Substitutions in a minibinder against a Hyphomicrobiales HNH endonuclease

The starting design is a 69-residue minibinder that lays two helices and two loop segments against an HNH endonuclease from Hyphomicrobiales. All structures and binding changes here come from a computational model of the interface, not from measurement.

Target sequence: MSEIKISWWEPTDRERQWLRRYTSSADHKCEATRSYCNAKVELGEADILYTDSGYISGDRDNRKPPESDPRWPKACDACGRSFGDEDPHQLFGKQIYICQATGGRSTLDKAPVGACWDAWWISERRKEGPTGSGYMVGPDHRSLVVKLPGNHDWHIDSRASNCTKPDDSDHFCWVRTGRPEDGTLHVGKDGNTCSAGAGSIAVPGFHGFLHHGVLRSC

Starting binder: MEKDPIIYQTQEEFSEILINHPEELEEFAKKRGVEIDASKYNALNLDKLTDKQLDILLQFLVWRLQSGR

Predicted complex (target, then binder):
């Protein structure tokens, strides 16, 4: 049985950027996946763009490389079908996080097992609203997520797949105490408000608990 | 519209859902009283989703991520 200490990760104002090409699934179907053809290329790290209102902007058109740049995706990553000039493209970013304990940096899709963060894009919208699994917001108005083995994201404050109270947004499927920042985050049975198991999480390749800041398999 | 933070953090995953799992998304939403025609949306127009539709898409994404689907 392995034990993994939770680490706290905070967002930065930096992002990893990607240039993506794709086809509409209505017009073209990938021979390999039966979905649209797509490809993406990493362009590097940049400052996050903010709107005048302080929100993260989706518009990155002014950061696209010139059309002559060899980094432009030329063919589907899966089947090799060539893209033409009329196929859509997008430059998008993924926020970089930093580990409180080590100063290590990562995007969330590559965060190590045991990484914990607040899904601020959920919690920021609901800082003055209700809490509960139906809102994906915990009692401290955060939306805590833990990276599990197999690269799964455990949204502790969300509904479990075996939730027995689908019409009750205010209950918690998993009840947590403590804080990830100081190693005391705990998910247990105390105050269990639905029959979503004994405070455990099960995903492919992991079944276990988060007790006193430690992930442990059962 | 103040949807950019959700779209920013999830747009790649939302695009995958809309293309590869449209019927499952539509059923998930319908069970929760929200109509989504997945065929109308892609990576470039997610800002056109209503607040209720975006919340349901987010709930569906979260459910998939933590269940490993």
């Amino acid at each position: 049985m392995s034990e993994i200490k939770i680490s706290w990760w905070e967002p930065t104002d930096r992002e990893r950027q990607w240039l993506r090409r794709y086809t509409s699934s209505a017009d073209h179907k990938c021979e390999a996946t039966r979905s649209y053809c797509n490809a993406k290329v990493e362009l590097g790290e940049a400052d996050i763009l903010y709107t005048d209102s302080g929100y993260i902007s989706g518009d990155r058109d002014n950061r696209k490389p010139p059309e002559s740049d060899p980094r432009w995706p030329k063919a589907c990553d899966a089947c090799g079908r060539s893209f033409g000039d009329e196929d859509p493209h997008q430059l998008f970013g993924k926020q970089i996080y930093i580990c409180q304990a080590t100063g290590g940096r990562s995007t969330l899709d590559k965060a190590p097992v045991g990484a914990c963060w607040d899904a601020w894009w959920i919690s920021e919208r609901r800082k003055e609203g209700p809490t509960g699994s139906g809102y994906m917001v915990g009692p401290d108005h955060r939306s805590l997520v833990v990276k599990l083995p197999g690269n799964h994201d455990w949204h502790i404050d969300s509904r479990a797949s075996n939730c027995t109270k689908p019409d009750d947004s205010d209950h918690f499927c998993w009840v947590r105490t403590g804080r990830p920042e100081d190693g005391t985050l705990h998910v247990g049975k105390d105050g269990n408000t639905c029959s979503a198991g004994a405070g455990s999480i099960a995903v492919p390749g992991f079944h276990g608990f988060l007790h006193h800041g430690v992930l442990r398999s059962c | 519209m103040e949807k950019d933070p959700i779209i920013y953090q999830t747009q790649e995953e939302f695009s995958e859902i809309l293309i590869n799992h449209p019927e499952e998304l539509e059923e998930f939403a319908k069970k929760r009283g929200v109509e989504i025609d997945a065929s109308k949306y892609n990576a470039l127009n997610l800002d056109k989703l209503t607040d209720k539709q975006l919340d349901i898409l987010l709930q569906f994404l979260v459910w998939r991520l933590q269940s490993g689907r």

The binder's first helix runs from the target's Y55, W120 and W121, past K94 and F92, to S35 and Y36. A binder loop rests on target Y22, and the third helix stretches from target I122 and R126 across M136 to H155 and W174. This design is the initial running best.

The binder is altered by L58E, at a third-helix leucine lying against target I122 and M136. Its predicted grip is thereby greatly loosened. The glutamate forms a salt bridge with target R125, but the leucine's packing is gone, and binder D55, W63 and Q66 also lose contacts. A charge probably suits this nonpolar patch poorly and unsettles the helix.

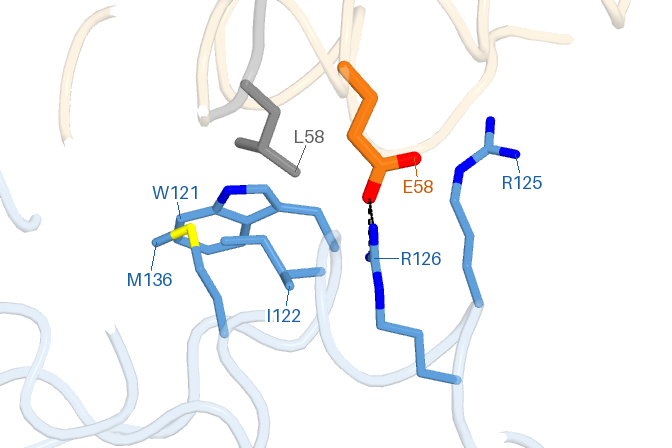
L58E, with the old side chain in gray, the new one in orange, and target residues including I122, R125 and M136 in blue. The close-ups each come from a single predicted structure, whose polar contacts are dashed; some don't hold up in repeat predictions, and the text doesn't count them.

Binder Q11, in the first helix, hydrogen-bonds to target Q90. Introducing Q11D sharply lowers predicted affinity. The aspartate only grazes Q90 and its surroundings, and binder P5 and Y8 lose some packing, although binder S15 gains a bond to target R20. The side chain is likely too short to replace glutamine.

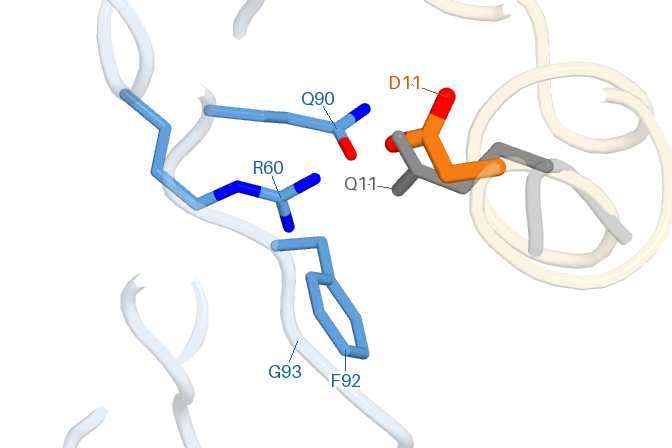
Q11D beside target R60, Q90 and F92.

Binder L54, in the third helix, has no steady contact with the target. If L54E is made, the mutant is expected to bind far worse. The glutamate pairs with target R125, while binder W63 leaves target S161. The contacts do not readily explain so large a loss; perhaps the leucine supports the binder's own fold.

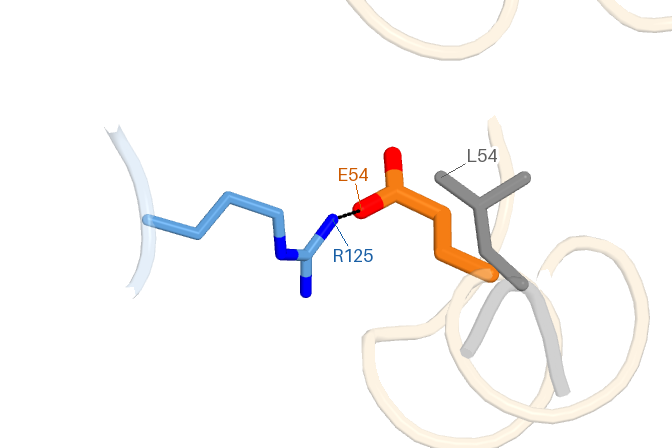
L54E beside target R125.

The substitution D4L replaces an aspartate in the binder's opening loop that just brushes target I56. The modelled grip becomes much looser. Leucine settles against target Y50, I56 and W120, but binder E2 comes off target Y55 and binder I6 off target R125. Seating the leucine may pull its neighbors out of place.

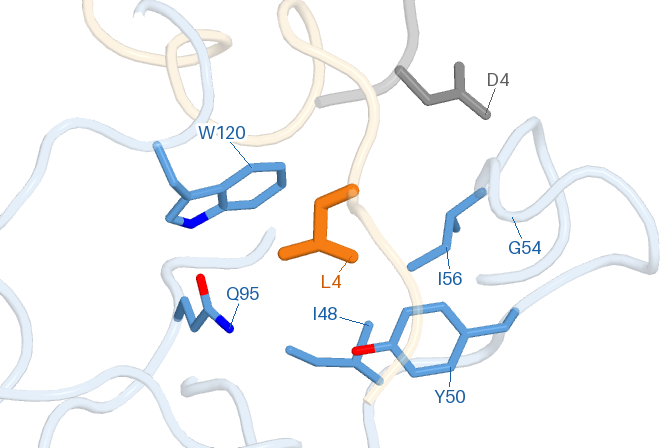
D4L near target Y50, I56 and W120, with the old binder laid onto the new pose.

Binder I19, in the first helix, leans on target Y36. Introducing I19F raises predicted affinity, and this mutant becomes the running best. Phenylalanine meets the same tyrosine, and binder K3 gains contact with target G58. The ring may cover Y36 better than a branched isoleucine does, though the contacts leave the cause open.

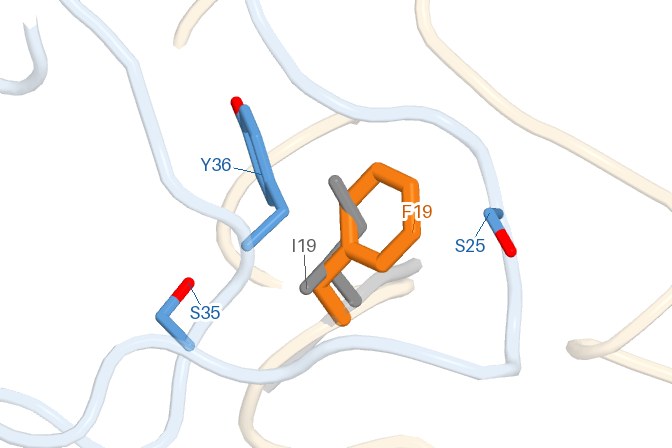
I19F beside target S25, S35 and Y36.

Binder Q66, in the third helix, hydrogen-bonds to the target backbone at H155 and R159 and touches H155 and W174. If Q66N is made, the binder is predicted to bind better, so the running best now carries both I19F and Q66N. Asparagine keeps those interactions, and binder L65 joins in against target H155. The shorter amide plausibly draws the helix closer.

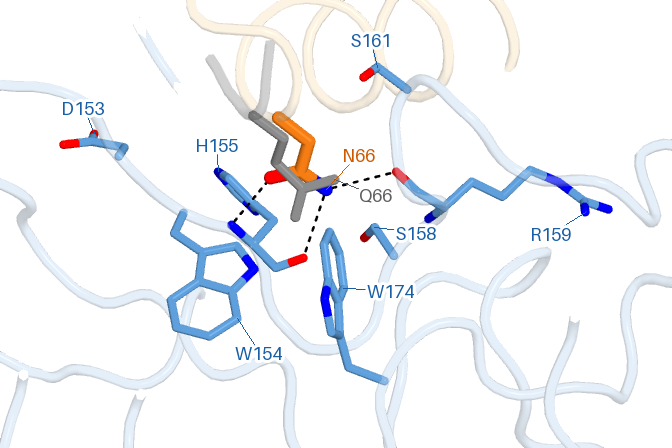
Q66N among target H155, R159 and W174.

The binder is altered by Y8W, at a first-helix tyrosine that hydrogen-bonds to target E15 and the Q95 backbone and lies against I56, R60 and G93. Its computed grip stays about as it was, and the substitution is not kept. Tryptophan gives up the hydrogen bonds and nestles among target I48, I56, Q95 and W120. Its broader surface seems to make up the difference.

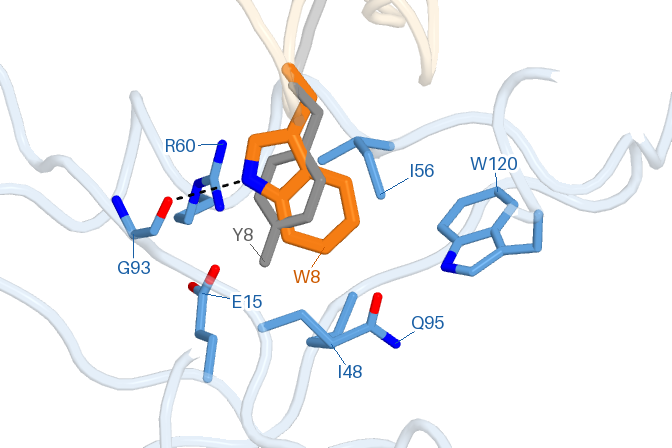
Y8W among target E15, I48, I56, Q95 and W120.

Binder S15, in the first helix, touches target Y36. Introducing S15A leaves predicted affinity about level, and serine stays. Alanine makes the same contact, suggesting that the hydroxyl adds little.

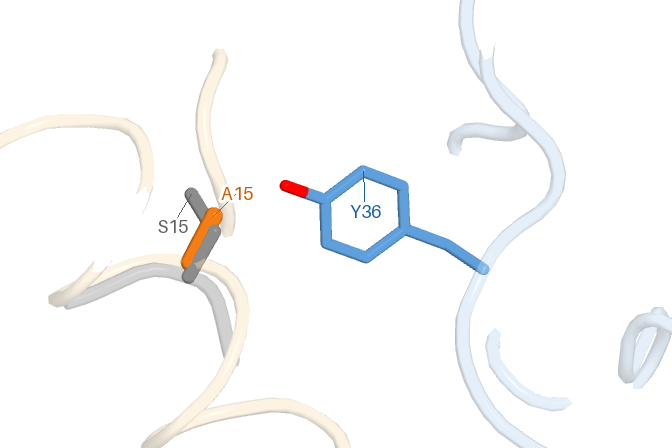
S15A beside target Y36.

Binder E2, in the opening loop, rests on target T51 and Y55. With E2S, the mutant is expected to bind about equally well, so the running best is unchanged. Serine retains only the Y55 contact, which implies that neither the charge nor the reach to T51 matters much.

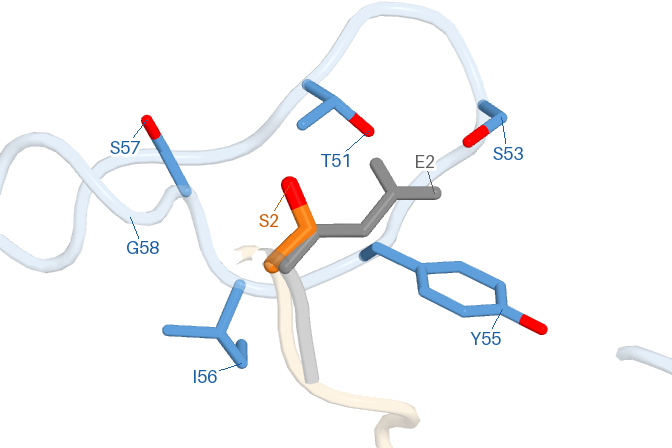
E2S near target T51, S53 and Y55.

The substitution Y8F removes the hydroxyl from the binder tyrosine that bonds to target E15 and the Q95 backbone. The predicted grip is greatly loosened. Phenylalanine touches only target I56, and binder K3, A43 and L58 lose contacts too. Taken with Y8W, this suggests that the site needs either tyrosine's polar anchoring or tryptophan's extra packing, and phenylalanine supplies neither.

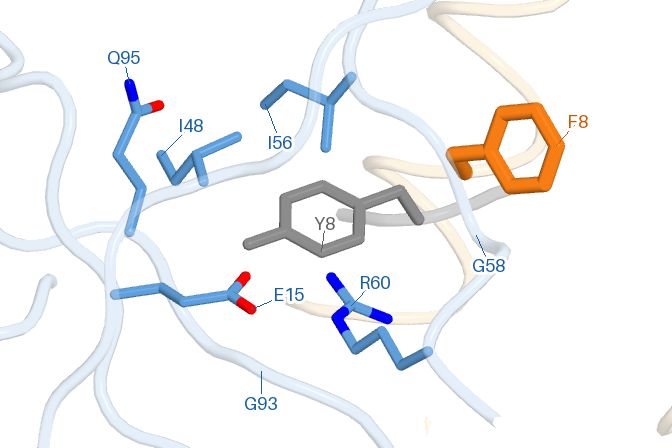
Y8F among target E15, I56, R60 and Q95.

Binder N66 holds the target backbone at H155 and R159 and sits against W174. Introducing N66R lowers computed affinity steeply. The binder shifts, the arginine merely skims target S161, and binder L65 parts from target H155, while binder D51 finds a salt bridge to target R125. Arginine is probably too long for a site that accepts either amide.

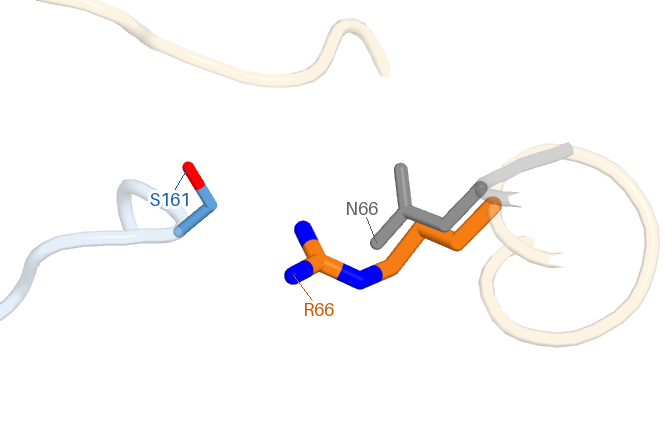
N66R near target S161, with the old binder laid onto the new pose.

In the running best, binder Q11 bonds to target Q90 and also lies against F92. If Q11L is made, the binder is predicted to bind far worse. The model cannot place this mutant reliably, so its contacts are unknown. As with aspartate, loss of the glutamine's hydrogen bond is a plausible cause.

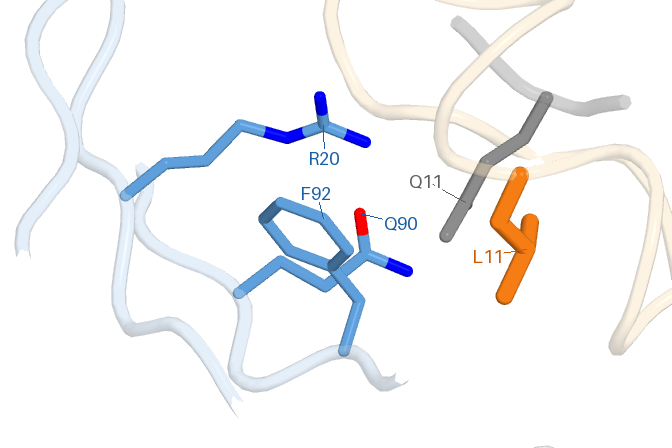
Q11L with target R20, Q90 and F92.

The binder is altered by F19K, where the ring in the running best touches target A26, K29, S35 and Y36. Its modelled grip is about the same, and phenylalanine is retained. Lysine contacts only Y36, so the ring's other contacts seem dispensable. Both residues reach farther than isoleucine, and that may count for more than aromaticity.

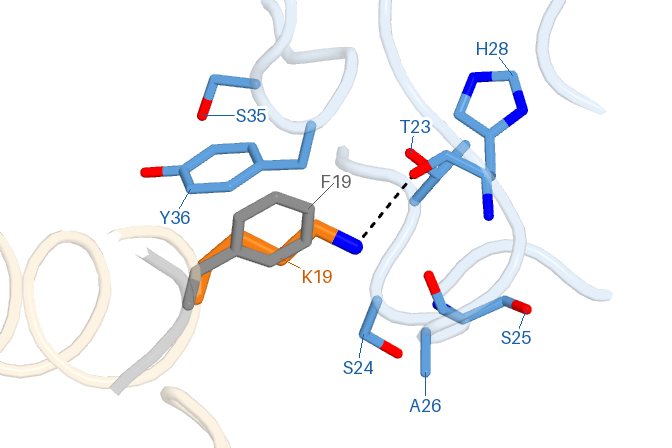
F19K near target A26, S35 and Y36.

Binder L65, in the third helix, lies against target H155. Introducing L65M keeps predicted affinity roughly where it is, and leucine stays. Methionine meets the same histidine, apparently serving as an equivalent nonpolar partner.

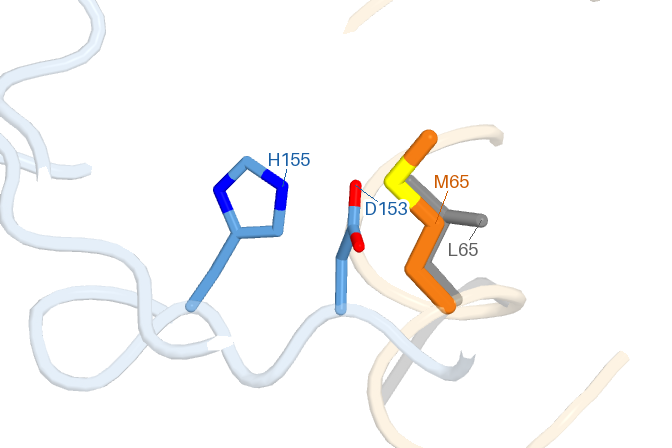
L65M beside target D153 and H155.

Binder P5 starts the first helix against target Y55, W120 and W121. If P5E is made, the mutant is expected to bind about as well, and proline remains. Glutamate keeps Y55 and W120 and trades W121 for packing and a backbone hydrogen bond at target I56. Nearby, binder E2 gains a salt bridge to target R125, while binder E2, K3 and D4 give up other contacts. The gains and losses probably cancel.

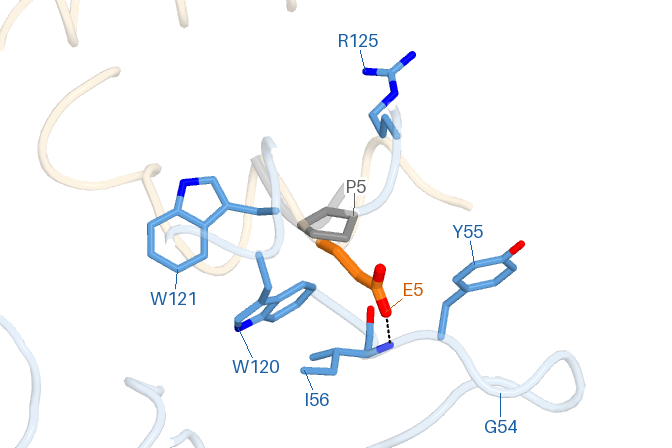
P5E among target Y55, I56, W120 and W121.

The best design overall carries I19F and Q66N. It is predicted to bind better than the start, and its interface is modelled with confidence.

Final binder: MEKDPIIYQTQEEFSEILFNHPEELEEFAKKRGVEIDASKYNALNLDKLTDKQLDILLQFLVWRLNSGR

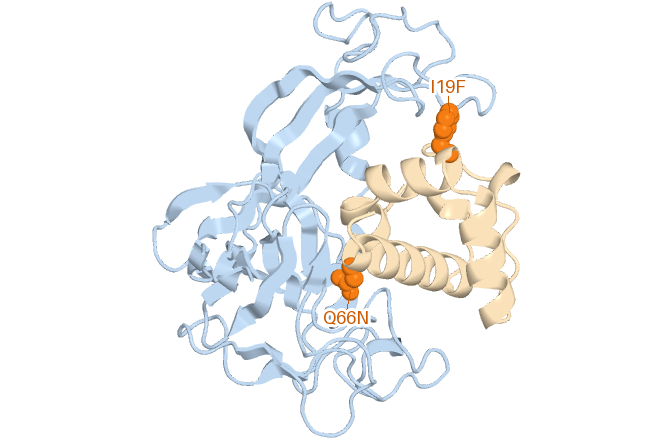
The whole final complex, with the target in pale blue, the binder in pale orange and the side chains from I19F and Q66N as orange spheres.

The predictions favor a binder anchored at positions 8 and 11 in the first helix and 58 and 66 in the third. Position 8 needs tyrosine's hydrogen bonds or, apparently, tryptophan's bulk. Position 11 favors glutamine reaching target Q90, and position 58 a nonpolar side chain against target I122 and M136. Position 66 favors an amide facing the target backbone, asparagine more than glutamine. At position 19, phenylalanine against target Y36 is preferred to isoleucine, and lysine does about as well as phenylalanine. Binder positions 2, 5, 15 and 65 each tolerate the one alternative tried.

The predictions disfavor phenylalanine at binder position 8, aspartate or leucine at 11, arginine at 66, leucine at 4, and glutamate at 54 or 58. A new salt bridge to target R125 or a new nonpolar contact is no guarantee of better predicted binding when established contacts are lost along with it.